# Nanobody recognition of a helical site on a DUF559 protein

A histidine projects from a helix of the target, a DUF559 domain-containing protein, and meets a cluster of nanobody tyrosines. Its ring can both form hydrogen bonds and lie against nonpolar groups. All structures and binding effects described here are computed predictions, not experimental measurements.

Target sequence: MRTPKPKHSFNRTNQAACRFLKQTQKAIIRLNSLGFTVLNIDFTRIKPRIEVEIGNNKHIAQGLIYEGKAYRYSFGKSEDLGRWEGYYTMLEGIRVWWRQAAIH

Starting nanobody: EVQLVESGGGLVQAGGSLRLSCAASGFTVSKSLVGWYRQAPGKQRVVVASIYSNGITYYSNSVKGRFTISRDNAKNTVYLQMNSLKPEDTAVYYCAKLNLDLNLDDGSTYYYWGQGTQVTVSS

The two are predicted to dock like this:
Amino acid sequence: MRTPKPKHSFNRTNQAACRFLKQTQKAIIRLNSLGFTVLNIDFTRIKPRIEVEIGNNKHIAQGLIYEGKAYRYSFGKSEDLGRWEGYYTMLEGIRVWWRQAAIH
Amino acid sequence: EVQLVESGGGLVQAGGSLRLSCAASGFTVSKSLVGWYRQAPGKQRVVVASIYSNGITYYSNSVKGRFTISRDNAKNTVYLQMNSLKPEDTAVYYCAKLNLDLNLDDGSTYYYWGQGTQVTVSS
């Protein structure tokens, strides 16, 4: 009787972590197509979150907001942005967020 | 099939005006994000102005106050009124529809482009 070949099976937690990393990679590919630049990936959670810089594609970010695909999560004031607003969207199931100067 | 056809380009003296038109078919401009882009020789294509489905407009800093984007929903047409033209505005101008549907798994079709129309501003 042949014993089953051991597999490098992940437990449930490690399977979820691997799946979230694959989703994160897919999100980054989509962000590149939108012209958004990754600034930071937050790994303090099992499901990563991505901070991006909008750059010269503010018209795209505003389009996401007006189409109800991006939401304000915060606002404040900083030395480098002055008054700012923070927005997020979901891309490949991954939370993607950015800050932008308040226009109003 | 999405199609965009630009017209209205030409040669104009600095300080002059031009009005570009973008006739759209295969989608409804009033339900879409439509914009004008331009590409100067040797440079990247960059946004000039956009009009959102809610009617709000966006302008790049280089054209704000001089250019006006508008639409005629009955004609399914988007316009770019260009005033106080400068030699730096010389470029091929493109109309584009932006598809921001984040649920599609193919991100390669975020833009549908027209053929472009040449604008030349002489000093």

Numbering is sequential along each chain and follows no antibody scheme. The binder's framework residues Tyr37 and Val47 join Tyr52 and Tyr58 of CDR2 around target His59, while CDR3 reaches target Leu64, Leu91 and Arg30. Each mutant is made from, and compared with, the working design, meaning the best sequence so far.

## The CDR3 tip and the His59 helix

With p.Leu102Asp, computed binding goes down. The CDR3 leucine rests against target Leu64, Lys69 and Leu91, whereas the mutant cannot be placed reliably. Burying a carboxylate in this largely nonpolar patch is probably costly, and leucine stays.

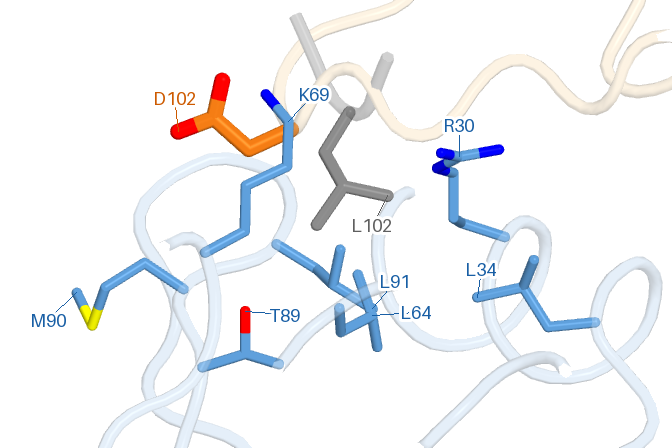
The p.Leu102Asp site, with the old side chain gray, the new one orange, and target residues including Leu64, Lys69 and Leu91 blue. Each close-up shows one of several predicted models, with close polar atoms joined by dashes; some don't hold up in repeat predictions, and the text doesn't count them.

The CDR1 mutant p.Leu33Phe is a better predicted binder and becomes the working design. Leucine only grazes target His59, Gly63 and Glu67, but phenylalanine settles against His59 and Gly63. The ring plausibly fills the space that glycine leaves on the helix surface.

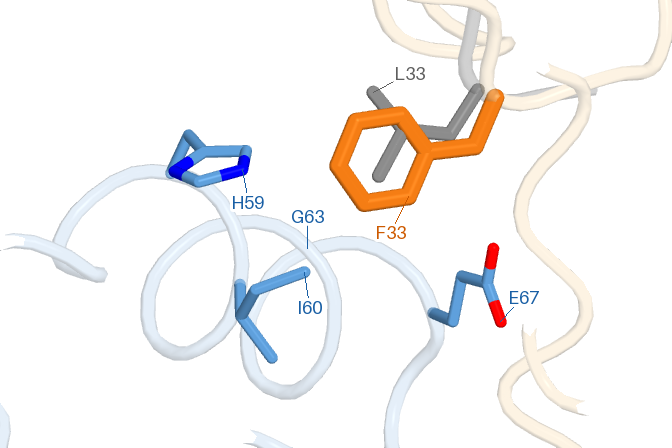
Substitution p.Leu33Phe beside target His59 and Gly63.

For p.Tyr52Lys + p.Tyr110Thr, predicted binding is greatly reduced. Binder Tyr52 hydrogen-bonds to the target's His59 backbone and covers His59, Gln62, Gly63 and Tyr66; Tyr110 in CDR3 bonds to target Arg30 and lies against Ser33 and Leu34. The mutant has no dependable pose, perhaps through loss of aromatic surface, though the two effects cannot be separated. Both tyrosines stay.

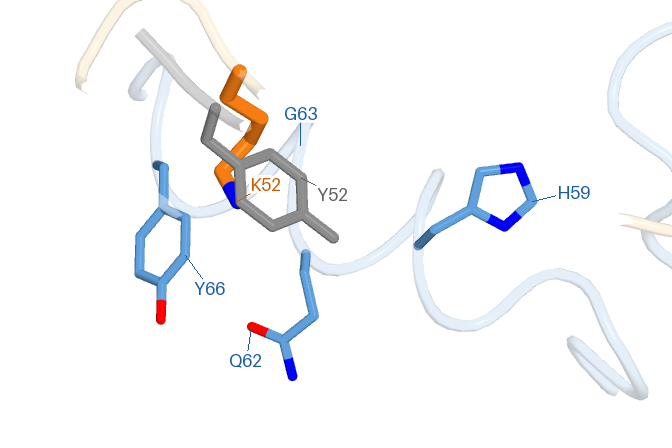
Substitution p.Tyr52Lys facing target His59, Gln62, Gly63 and Tyr66.

Combining p.Tyr52His + p.Leu100Asp gives a far poorer predicted binder, which is set aside. Leu100 in CDR3 contacts target Gly63 and Leu64, and its backbone bonds to target Lys69. The new geometry is uncertain, and either the shorter ring or the added charge could be responsible.

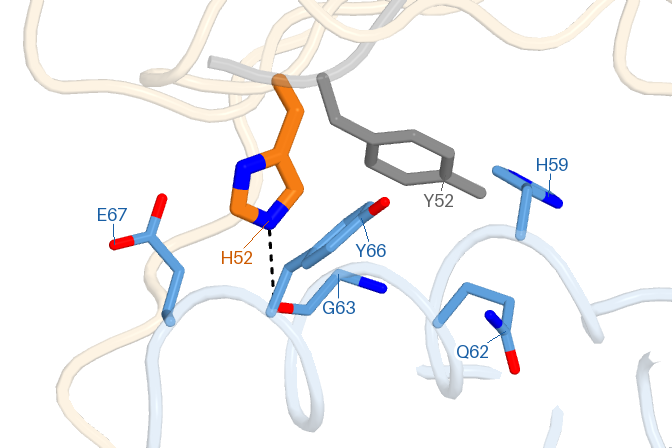
Substitution p.Tyr52His near target His59, Tyr66 and Glu67.

Computed binding falls with p.Phe33Tyr + p.Asp105Arg, so neither is kept. Binder Tyr33 preserves the ring contacts and adds a hydrogen bond to the target's His59 backbone, but binder Tyr37 loses its packing against that histidine. CDR3 position 105 only brushes target Arg30 in either form. An extra hydrogen bond need not bring a net gain.

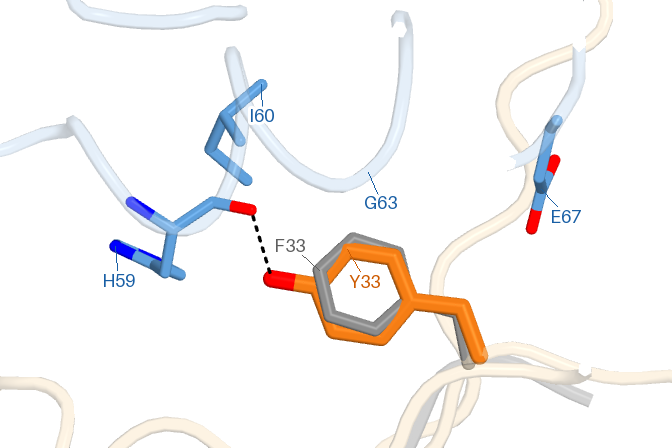
Substitution p.Phe33Tyr beside target His59 and Gly63.

## Around target Ile60 and Tyr66

On its own, p.Leu100Phe reduces predicted binding. The ring retains target Gly63 and Leu64 and adds Ile60 and Glu67, while binder Ser53 gains a hydrogen bond to Glu67. However, the backbone bond to target Lys69 disappears, suggesting that the extra bulk shifts the loop. Leucine is retained.

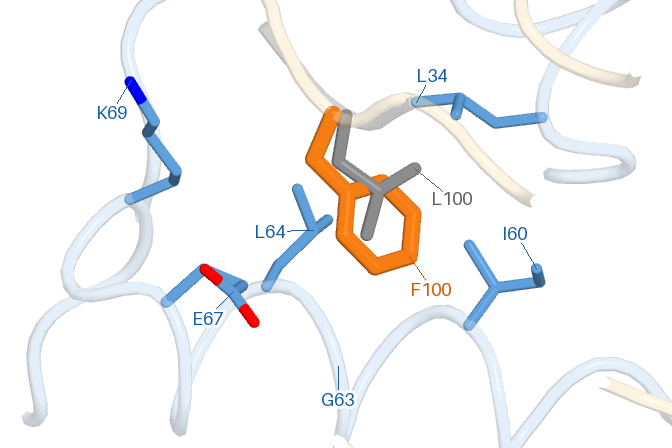
Substitution p.Leu100Phe among target Ile60, Leu64, Glu67 and Lys69.

In CDR2, p.Asn54Arg yields a poorer predicted binder and is dropped. Neither side chain makes much contact with target Tyr66. Binder Ser53 gains a bond to target Glu67, and binder Tyr110 packs more closely with target Arg30, so the contacts do not explain the decline.

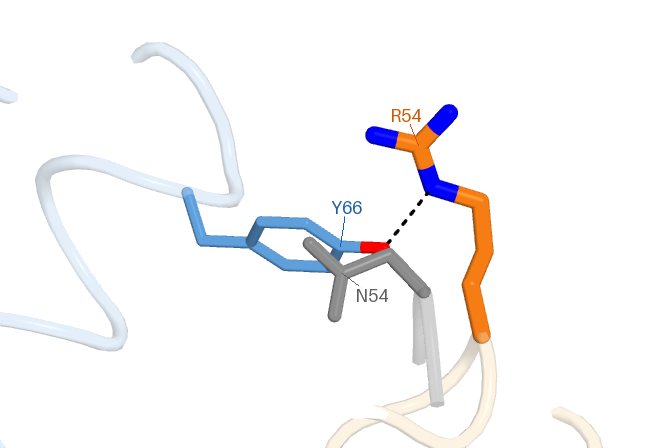
Substitution p.Asn54Arg near target Tyr66.

With p.Leu98Ile in CDR3, computed binding goes up, and the working design takes the isoleucine. Both isomers touch target Ile60, but binder Leu100 now reaches it too. Branching nearer the backbone may help these nonpolar side chains fit together.

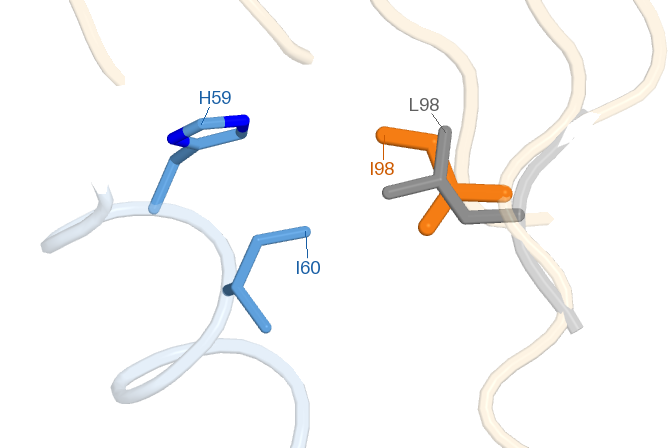
Substitution p.Leu98Ile beside target His59 and Ile60.

Predicted binding is reduced by p.Tyr52Asn. Asparagine loses the bond to the target's His59 backbone and scarcely reaches Gln62, Gly63 or Tyr66. Binder Ser50 now touches His59 and binder Asn54 bonds to the Tyr66 backbone, apparently too little compensation. Tyrosine remains.

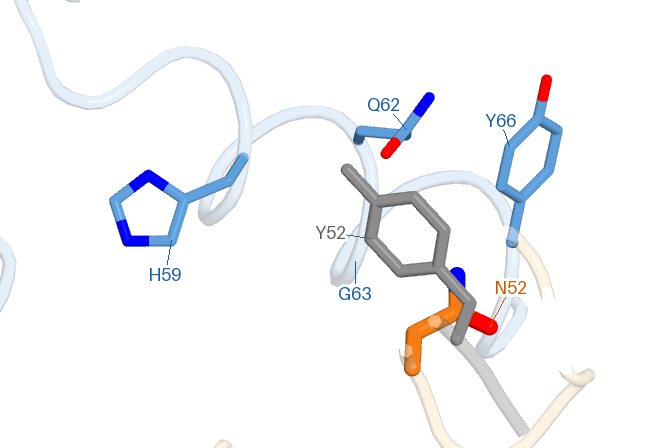
Substitution p.Tyr52Asn facing target His59, Gln62, Gly63 and Tyr66.

The pair p.Ile56Asn + p.Tyr111Phe improves predicted binding and is carried forward. In CDR2, Asn56 keeps the contact with target Tyr66 and adds a hydrogen bond to it. In CDR3, Phe111 sheds a hydroxyl and still meets the nonpolar target Ile60. Either change could account for the gain. Elsewhere, binder Tyr110 leans on target Arg30, and binder Asp105 comes near the similarly charged target Glu92.

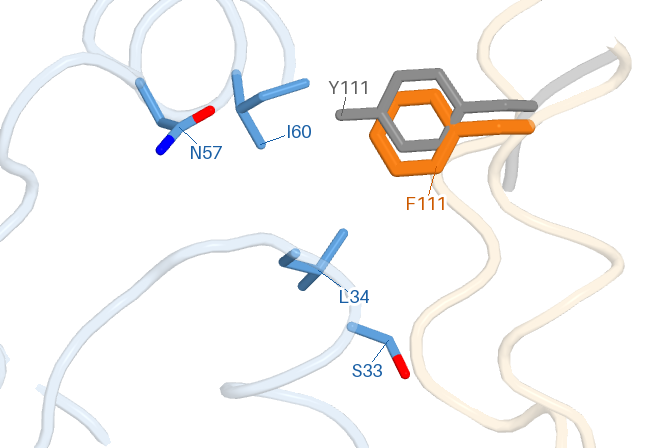
Substitution p.Tyr111Phe with target Ser33, Leu34, Asn57 and Ile60.

The mutant p.Tyr52Ile + p.Asn103Ile is a poorer predicted binder and is not adopted. Binder Ile52 keeps only target Tyr66, giving up Gln62, Gly63 and the His59 backbone bond. The binder's Ser53 and Asn54 replace its Asn56 against Tyr66, and its Ser50 meets His59. CDR3 position 103 hardly reaches target Arg30 before or after, though an indirect effect remains possible.

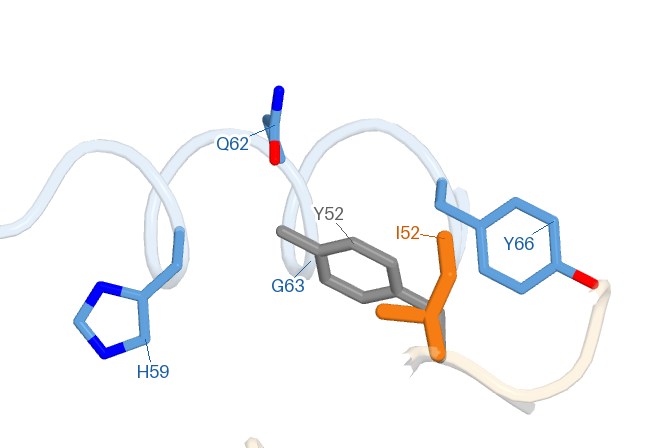
Substitution p.Tyr52Ile near target His59 and Tyr66.

With p.Phe33Gly, computed binding drops steeply. The ring covers target His59, Ile60 and Gly63, whereas glycine merely skims Glu67. Binder Ile98 also loses target Ile60, and binder Asn56 its bond to target Tyr66. Phenylalanine, which stays, seems to support other contacts as well as fill space.

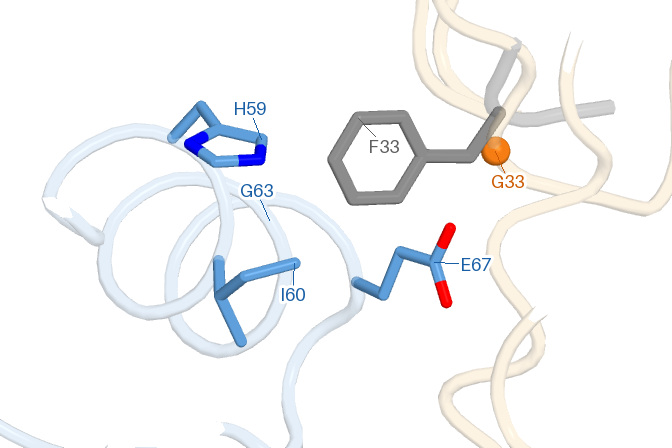
Substitution p.Phe33Gly opposite target His59, Ile60, Gly63 and Glu67.

Predicted binding is much reduced for p.Tyr58Asn + p.Leu100Glu, and the pair is discarded. It removes a ring from target His59 and puts a charge where leucine meets target Gly63, Leu64 and Glu67. No trustworthy pose emerges, so lost packing and repulsion from Glu67 are only possible explanations.

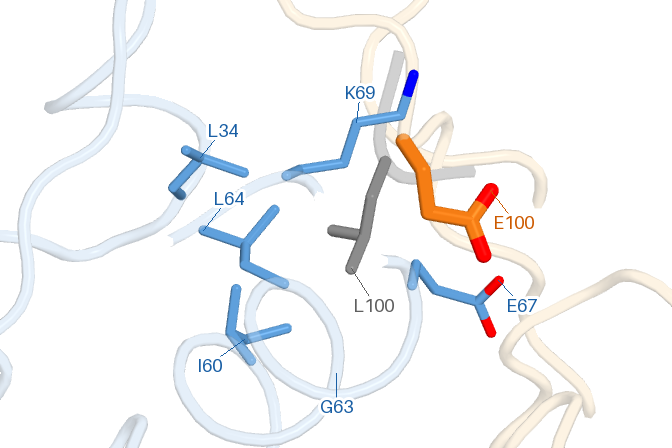
Substitution p.Leu100Glu among target Gly63, Leu64, Glu67 and Lys69.

## The Arg30 and Tyr66 flanks

The combination p.Tyr52Ile + p.Tyr110Phe leaves predicted binding essentially unchanged, and the working design stands. Binder Ile52 again touches only target Tyr66, where binder Ser53 and Asn54 take over from Asn56, and binder Tyr37 loses its packing with target His59. Phe110 still covers target Arg30, Ser33 and Leu34 but loses the Arg30 hydrogen bond. A new bond to Arg30 from the binder's Asp101 backbone may compensate.

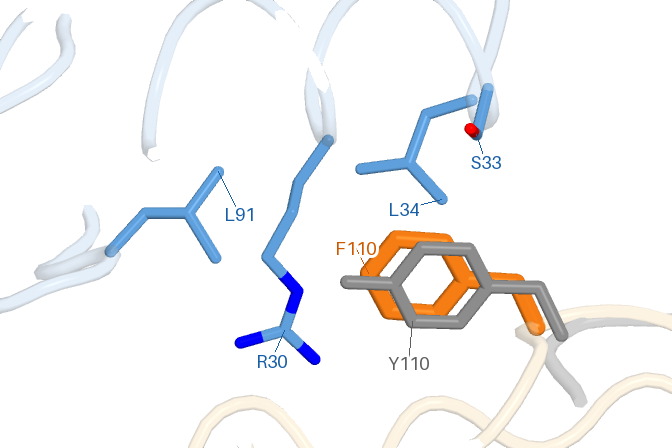
Substitution p.Tyr110Phe beside target Arg30, Ser33 and Leu34.

In CDR3, p.Leu100Met + p.Leu104Trp makes a far poorer predicted binder. Methionine keeps target Leu64, Glu67 and the Lys69 bond but loses Gly63. Position 104 retains its backbone bond to target Arg30, and binder Ser53 gains a bond to Glu67. These modest changes do not explain so large a loss. Both leucines stay.

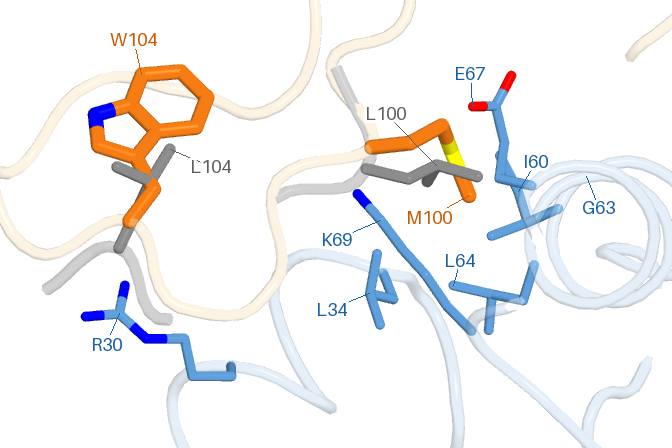
Substitutions p.Leu100Met + p.Leu104Trp with target Arg30, Gly63, Leu64 and Lys69.

Computed binding holds about level with p.Asn54Val. Valine rests against target Tyr66, which asparagine only grazes, but this peripheral contact appears to add little. It is not carried forward.

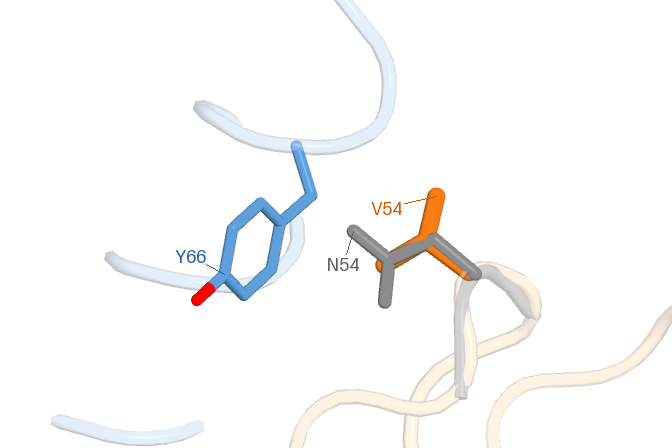
Substitution p.Asn54Val beside target Tyr66.

For p.Asp105Glu + p.Phe111Tyr, computed binding goes down, and neither is kept. Binder position 105 trades its proximity to target Glu92 for a backbone bond to target Arg30, while Tyr111 largely withdraws from target Ile60. The binder also loses Ile98 packing with Ile60, Tyr37 packing with target His59, and the Tyr110 bond to Arg30. The hydroxyl may suit Ile60 poorly, but no mutant isolates it.

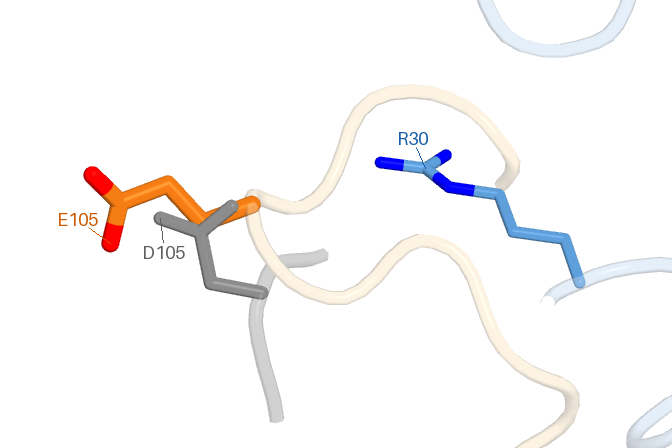
Substitution p.Asp105Glu near target Arg30, with the old binder superimposed on the new pose.

## The whole interface

The best design overall carries p.Leu33Phe + p.Ile56Asn + p.Leu98Ile + p.Tyr111Phe. It is a far better predicted binder than the start, with a confidently modelled interface.

Its sequence: EVQLVESGGGLVQAGGSLRLSCAASGFTVSKSFVGWYRQAPGKQRVVVASIYSNGNTYYSNSVKGRFTISRDNAKNTVYLQMNSLKPEDTAVYYCAKINLDLNLDDGSTYFYWGQGTQVTVSS

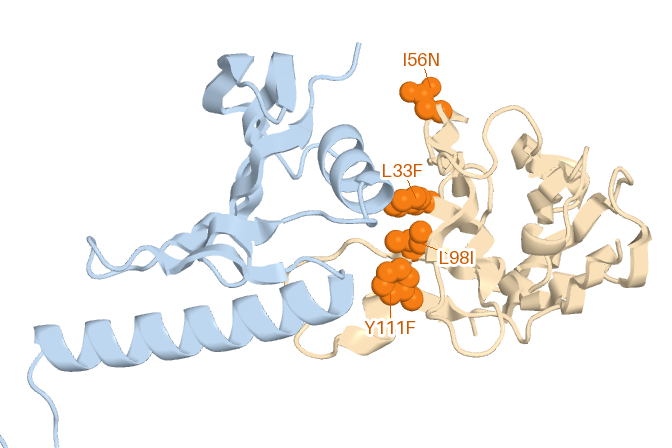
The whole complex, with the target pale blue, the binder pale orange and side chains that differ from the start as orange spheres.

The predictions favor an aromatic enclosure for target His59 and Gly63, built from binder Phe33, Tyr37, Tyr52 and Tyr58 with Val47 alongside. Target Ile60 suits nonpolar partners, binder Ile98 and Phe111, and target Tyr66 takes a hydrogen bond with binder Asn56, although Asn56 and Phe111 are favored only as a pair. Leucines at binder positions 100 and 102 cover target Leu64 and Leu91, while a ring at 110 and the backbone of 104 engage the Arg30 helix.

They disfavor acidic residues at binder positions 100 and 102, phenylalanine at 100, arginine at 54 and removal of the ring at 33. Every mutant with a polar replacement for Tyr52 fares worse, and isoleucine there breaks even only alongside Phe110. In these models, close-fitting nonpolar side chains are a better guide than added contacts alone.